# Side-chain edits in a nanobody directed at a DUF503 protein

The target was a bacterial DUF503 domain-containing protein. Its modelled site comprised a helical face and neighbouring β-strands and loops, with acidic side chains among hydrophobic patches.

Target sequence: MVVGVLKLRFRLFGVASLKEKRKVVKGIIGRIQTHFQAAAAETDLNDLHQSAEVGVTIVGNDARLINSRLDKIVDAVEAWGLAVITESEMEIIHL

Starting nanobody (VHH): EVQLVESGGGVVQPGGSLRLSCAASGFTFRDATMYWYRQAAGIERELIASIDSNGRTQYVDSVKGRFTISRDNSENTMYLQMNSLRAEDTGLYYCAAFQRPPDFEYSRRFKPYWGQGTLVTVSS

The predicted pose of the binder on its target:
């Protein structure tokens, strides 16, 4: 069993409140879930309105395919332009 | 090897202008999101501007309307045009790049690559 993990950190521009931030972050998470059928959630920085951390996971049996799918998720998130990616971390775990 | 080299910093009077440059190598520049960060004494680095591969720009409120980020993909160079400079703009300016490794690895961390920084001093 192979598990792919992706952590994305964002800077949010033009966001003045936690309510506005949550709307942007939920939009990113929802698009990831819909377009890639991946699990996604906000995993840190919850109390900051200008920053967010989103975690993404996928499970499968092919590490290179999982790596390719996670790379495509990063590309899509950049292309959507809803927030600016400032850091990412990716790990492939064999169980 | 990724290299980012800032230049164009210096001493300028309030209301003056400077143009910073960031020469990049070791990655596909035209596909990367590029950033300017600023660090004043005693403060953590703050992201002040970004420009993505499609030319979309973002600015923090404190520099919006005064600073312009741009890129020249033929020269692998990013710029920051700084106008109407204020004393609070004094600091060390870093360029950064978000870049993914070209090959699969067991564990990958895509933190920004950083330049050495160029010093901007705004004083009368």

All structures and binding effects described here were computed, not measured. Residues are numbered sequentially along each chain, not by an antibody scheme. Each nanobody mutant was made from, and compared with, the running best, and only improvements were carried forward.

## CDR3 and the target's helical face

P102R, in CDR3, had a positive predicted effect and became the running best. The starting nanobody could not be placed reliably on the target, whereas R102 lay against target D71 and formed a salt bridge with D75. Added charge, release of proline's backbone constraint, or both may have helped.

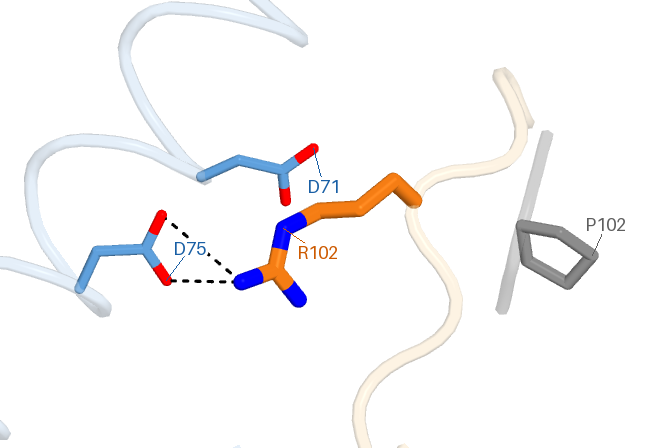
P102R near target D71 and D75, with the old side chain gray, the new one orange and target residues blue. In every panel, a dashed line is a polar contact in that particular model; the description keeps to bonds found in a majority of the models.

Y35V/R102K was a poorer predicted binder. K102 kept the salt bridge to target D75 but not the packing on D71. In CDR1, valine lost tyrosine's contact with target V84 and its hydrogen bond to the I85 backbone. Either edit could have been responsible.

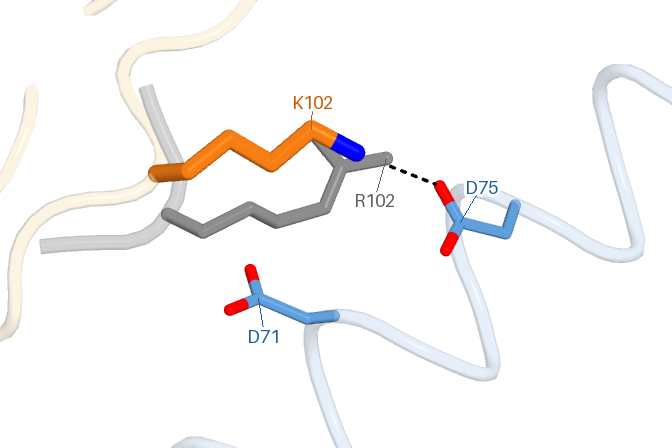
R102K near target D71 and D75.

For R56H/R100F, the predicted effect was negative, and no dependable pose emerged. R56, in CDR2, had touched target G81, while R100, in CDR3, had rested on target V74 and paired with D75 and E78. Phenylalanine cannot form such salt bridges, although its effect was not isolated.

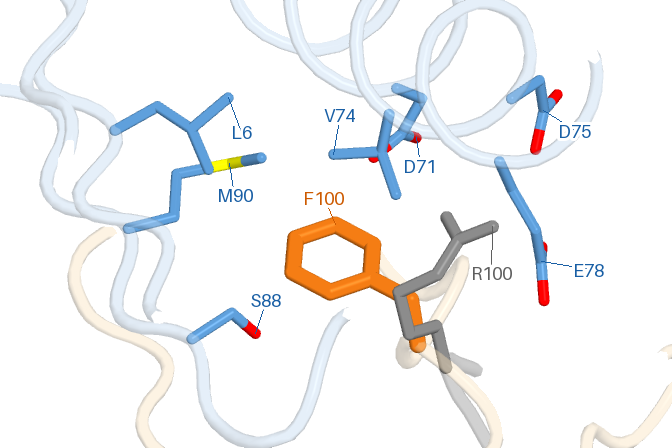
R100F near target V74, D75 and E78.

R100K alone also gave a poorer predicted binder, although lysine retained both salt bridges and the contact with target V74. The cost may have been indirect: binder D52 came close to the like-charged target E78, and binder R102 and S107 lost contacts with target D71 and E91, respectively.

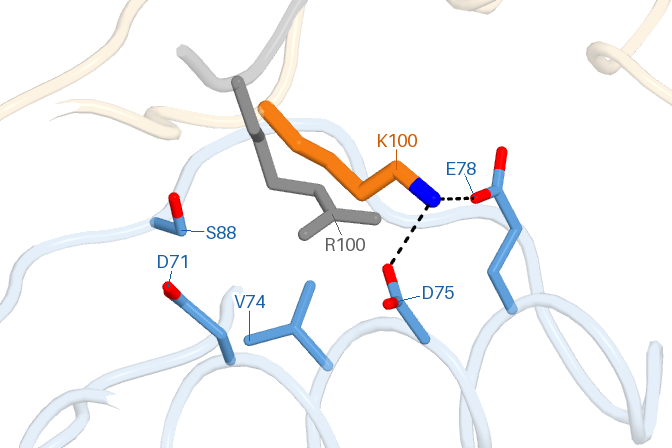
R100K near target V74, D75 and E78.

## CDR3 across helix and strand

F98D/E105R had a strongly negative predicted effect and left the binding mode unresolved. Binder F98 had covered target I85, T86 and E87, whereas E105 had made little contact. Burying aspartate beside an acidic strand was a plausible, unconfirmed cause.

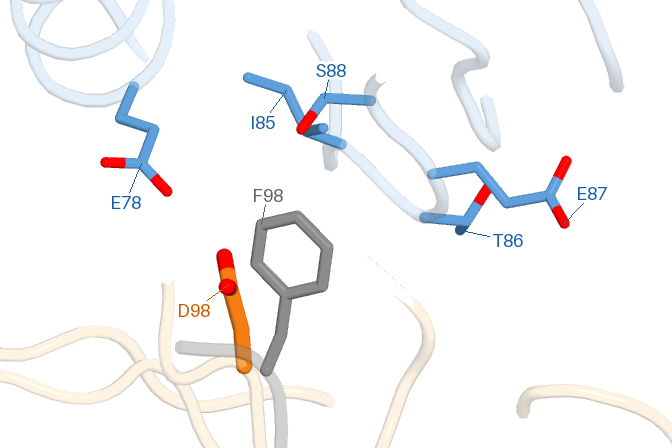
F98D near target I85, T86 and E87.

R108N was a poorer predicted binder. Asparagine preserved the main-chain hydrogen bond with target M90 but lost arginine's packing there, its hydrogen bond to N67 and its salt bridge with D71. Spanning from strand to helix probably required a long, cationic side chain.

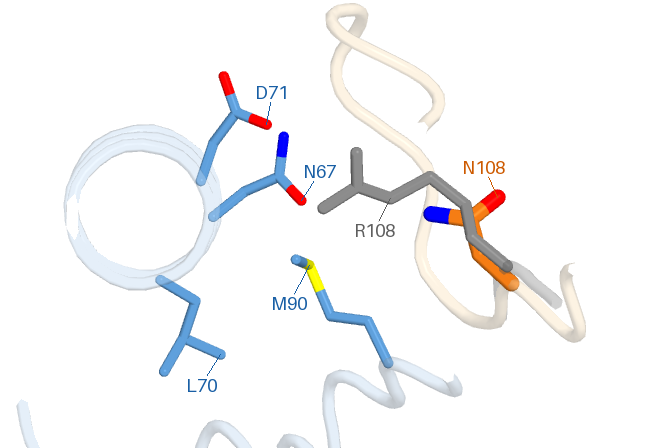
R108N near target N67, D71 and M90.

S107I/R109K was a better predicted binder and became the running best. I107 packed against target E91 where serine had hydrogen-bonded, and K109 stayed against target E89 without arginine's salt bridge. Binder F104 also gained contact with target I92, so improved packing may have outweighed the polar losses.

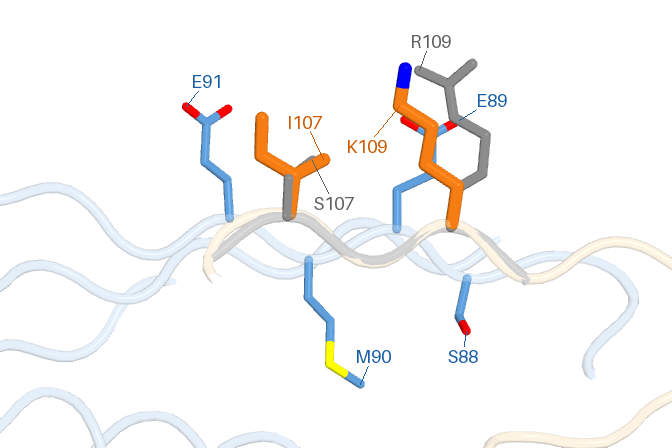
S107I and R109K near target E89 and E91.

The predicted effect of Y59I/D103L/F104D/R108T was strongly negative, with no reliable placement. Binder Y59 and D103 had only grazed the target, but F104 had sat against target A63, R64, N67 and I92. Putting a charge on that patch and shortening R108 were the likelier liabilities.

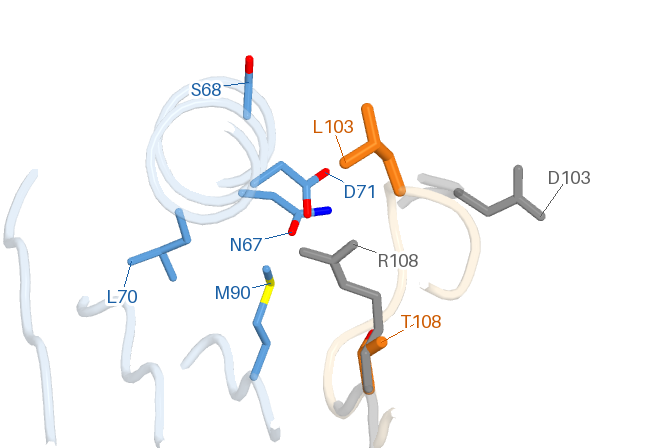
D103L and R108T near target N67, D71 and M90.

R102Q/Y106T/I107V/R108N was a far poorer predicted binder and likewise lacked a credible pose. It removed the arginines paired with target D75 and D71, along with the ring lying on target I92 and H94, and trimmed the side chain against target E91. These costs could not be separated.

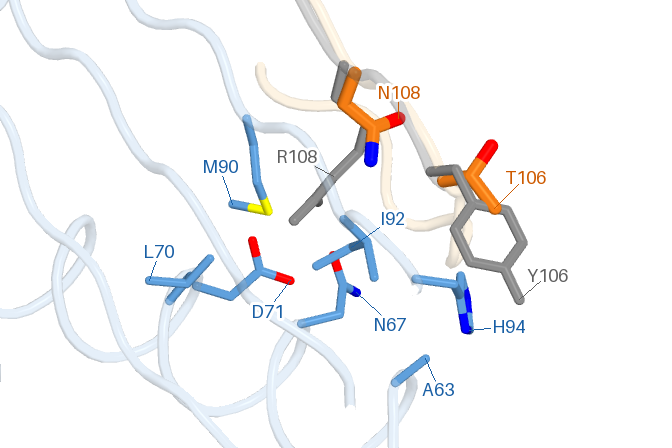
Y106T and R108N near target N67, D71, M90, I92 and H94.

For F104L/R108M, the predicted effect was strongly negative. Leucine lost the ring's packing and offered only a backbone hydrogen bond to target N67. Methionine still lay on target M90 but lacked the polar links to N67 and D71. Binder R102 also lost its contacts, suggesting a looser hold on the helix.

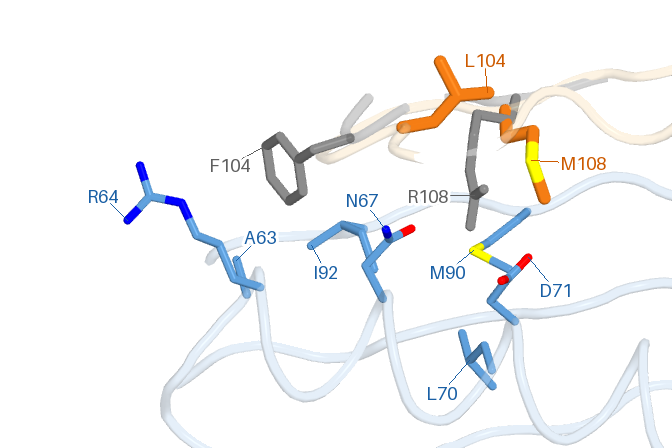
F104L and R108M near target A63, R64, N67, D71 and M90.

R56Q/Y106E left predicted binding essentially unchanged and was not retained. Q56 kept a hydrogen bond to the target E78 backbone but lost contact with A79 and G81. E106 maintained main-chain pairing and packing with target I92 and a hydrogen bond to H94, suggesting that a ring was dispensable here.

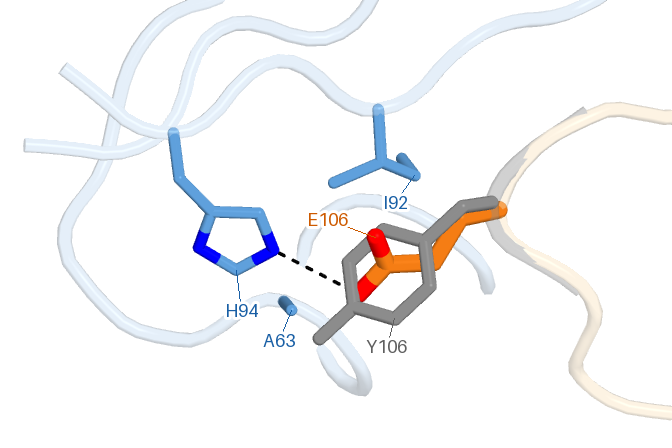
Y106E near target A63, I92 and H94.

Y106G/K109H gave a much poorer predicted binder. H109 added contacts with target E87, but G106 lost the pairing with target I92 and the hold on H94, and binder F104 slipped from target A63 and R64. Glycine's flexibility and missing side chain may have unsettled this segment.

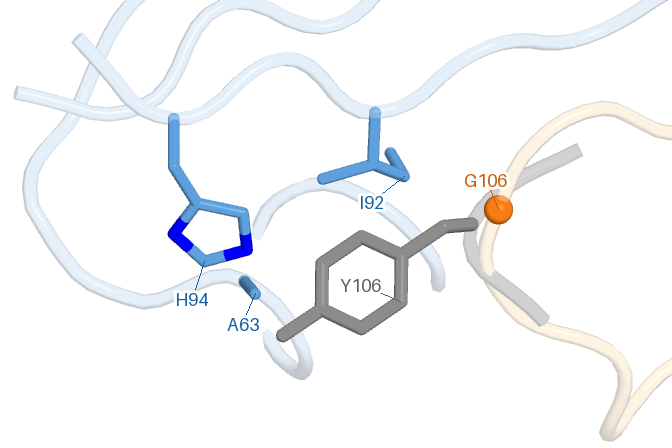
Y106G near target A63, I92 and H94.

## CDR2 and the patch around target V84

D52L/Q58F had a positive predicted effect and was carried forward. F58 kept glutamine's contacts with target F13 and V84 and added G81, while L52 only brushed the surface. Better nonpolar coverage and one less acid near target E78 may have compensated for binder R56 losing its hydrogen bonds to the target E78 and A79 backbone.

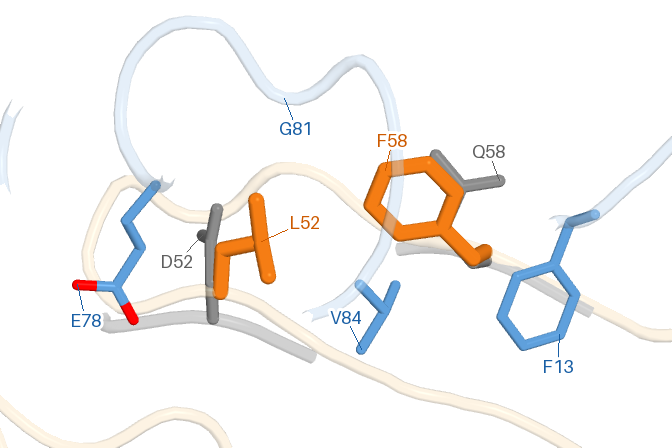
D52L and Q58F near target F13, E78, G81 and V84.

## The CDR3 tip, its flanks and CDR1

The predicted effect of D103G/E105S was roughly neutral, and the running best stood. Both original side chains had scarcely touched the target. G103 gained a backbone hydrogen bond to target N67 and S105 remained peripheral, while binder R102 and F104 each lost some packing.

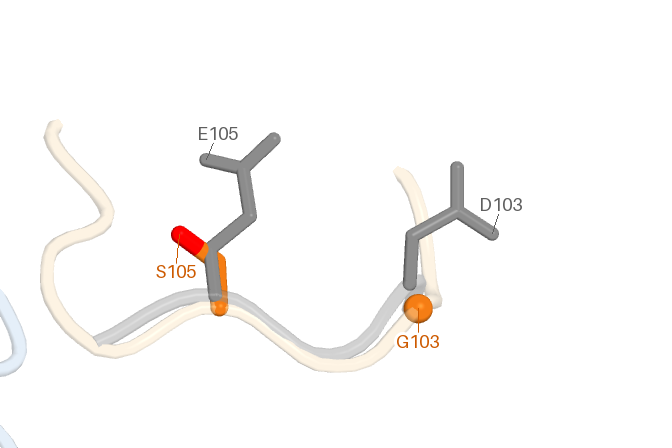
D103G and E105S, with no target residue close enough to be drawn.

F98L/D103G/F110D/K111R was a better predicted binder and became the running best. R111 formed salt bridges with target E87 and E89, where lysine had merely touched E87. D110 added a hydrogen bond to its main-chain pairing with target S88, L98 still covered target I85 and T86, and G103 stayed marginal. The strand gains plausibly outweighed several lost helix contacts, though no single edit could be credited.

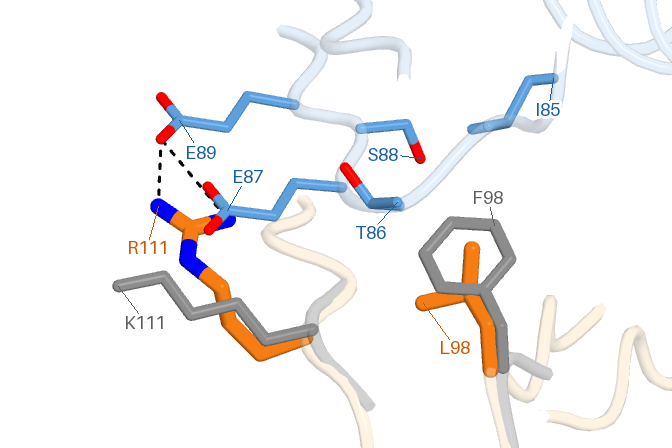
F98L and K111R near target I85, T86, E87 and E89.

Y35I/F104Y/D110F/R111F had a strongly negative predicted effect. I35 lost tyrosine's contacts with target V84, I85 and T86, F111 lost both salt bridges, and Y104 no longer reached target R64. F110 traded a hydrogen bond for packing on target S88 and M90, which apparently did not compensate.

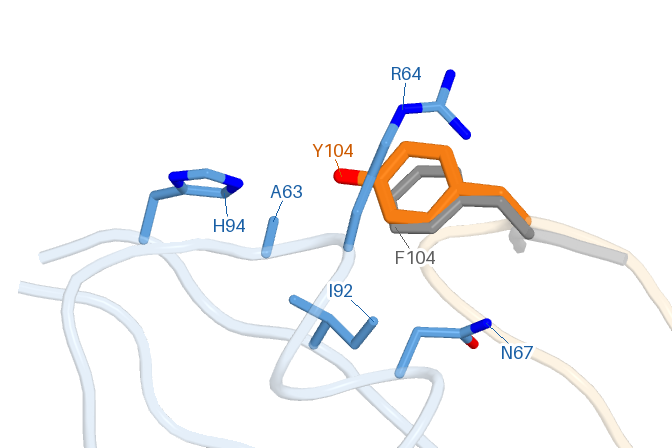
F104Y near target A63, R64, N67 and I92.

L98E/D110S was a far poorer predicted binder. S110 remained hydrogen-bonded to target S88, but E98 gave up leucine's packing on target I85 and T86. As with F98D, an acid seemed ill suited to this position, although neither edit was tested alone.

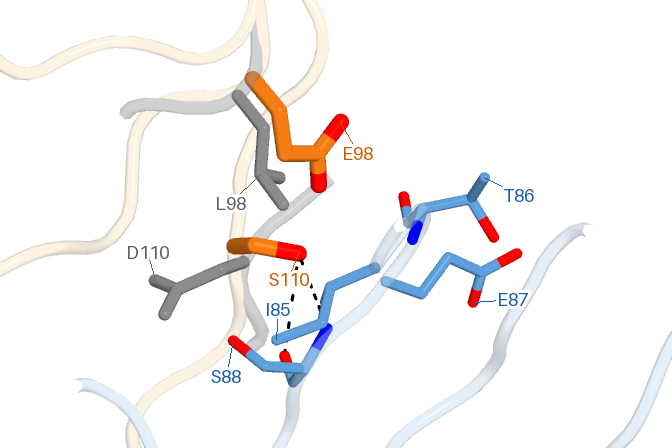
L98E and D110S near target I85, T86, E87 and S88.

For T33D/Y59K/E105Y/K109Y, the predicted effect was negative. In CDR1, T33 had hydrogen-bonded to target E78, and aspartate instead placed a like charge beside it. The other three positions kept similar contacts, making repulsion a reasonable explanation, though some packing was also lost elsewhere.

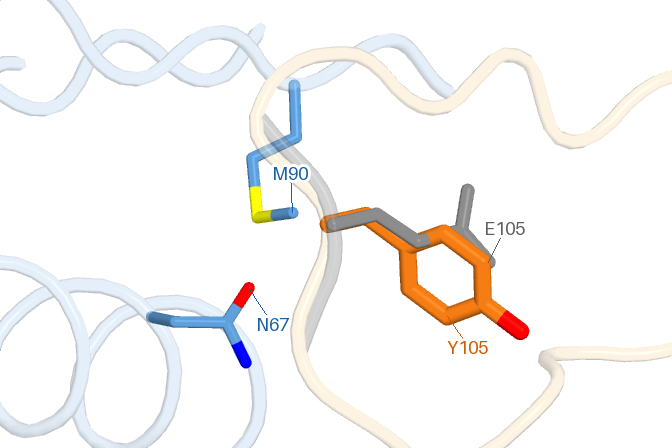
E105Y near target N67 and M90.

R108F alone produced a much poorer predicted binder. Phenylalanine preserved both packing and main-chain pairing with target M90 but lost the salt bridge with D71, and binder Y106 lost its hydrogen bond to target H94. Bulk apparently could not replace arginine's charge.

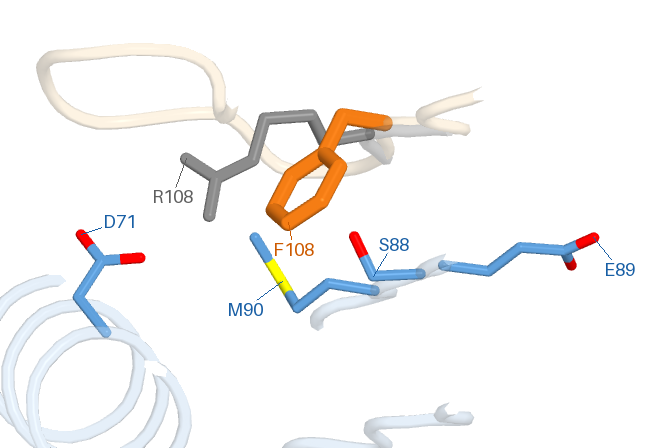
R108F near target D71 and M90.

## The whole interface

The best design overall carried D52L/Q58F/F98L/P102R/D103G/S107I/R109K/F110D/K111R. It was a far better predicted binder than the starting nanobody, with a confidently modelled interface.

Final sequence: EVQLVESGGGVVQPGGSLRLSCAASGFTFRDATMYWYRQAAGIERELIASILSNGRTFYVDSVKGRFTISRDNSENTMYLQMNSLRAEDTGLYYCAALQRPRGFEYIRKDRPYWGQGTLVTVSS

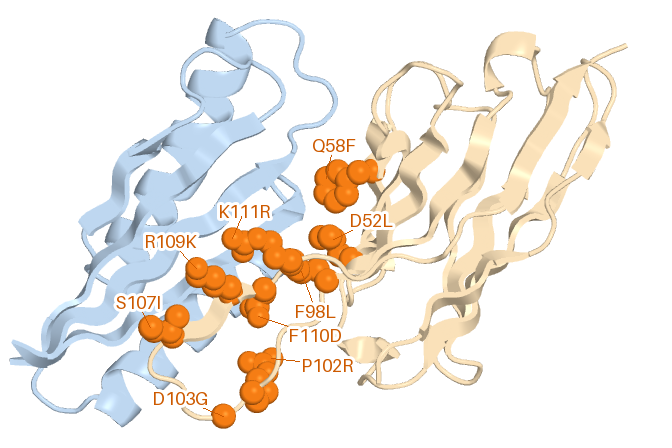
The final complex, with the target pale blue, the binder pale orange and side chains that differ from the start as orange spheres.

The predictions favored a CDR3 whose backbone at 106, 108 and 110 paired with target I92, M90 and S88, and whose arginines met the target's acids: R100 and R102 at D75, R108 at D71, and R111 at E87 and E89. They also favored hydrophobic binder residues around these links, with F104 between the target helix and I92, I107 on target E91, L98 on target I85 and T86, and Y35, L52 and F58 around target V84. Binder positions 103 and 105 appeared tolerant.

The changes most clearly disfavored were replacing R108 with an uncharged residue and R100 even with lysine. Combined edits suggested also avoiding acids at binder positions 33, 98 and 104, glycine at 106, and smaller aliphatic side chains in place of Y35 or F104.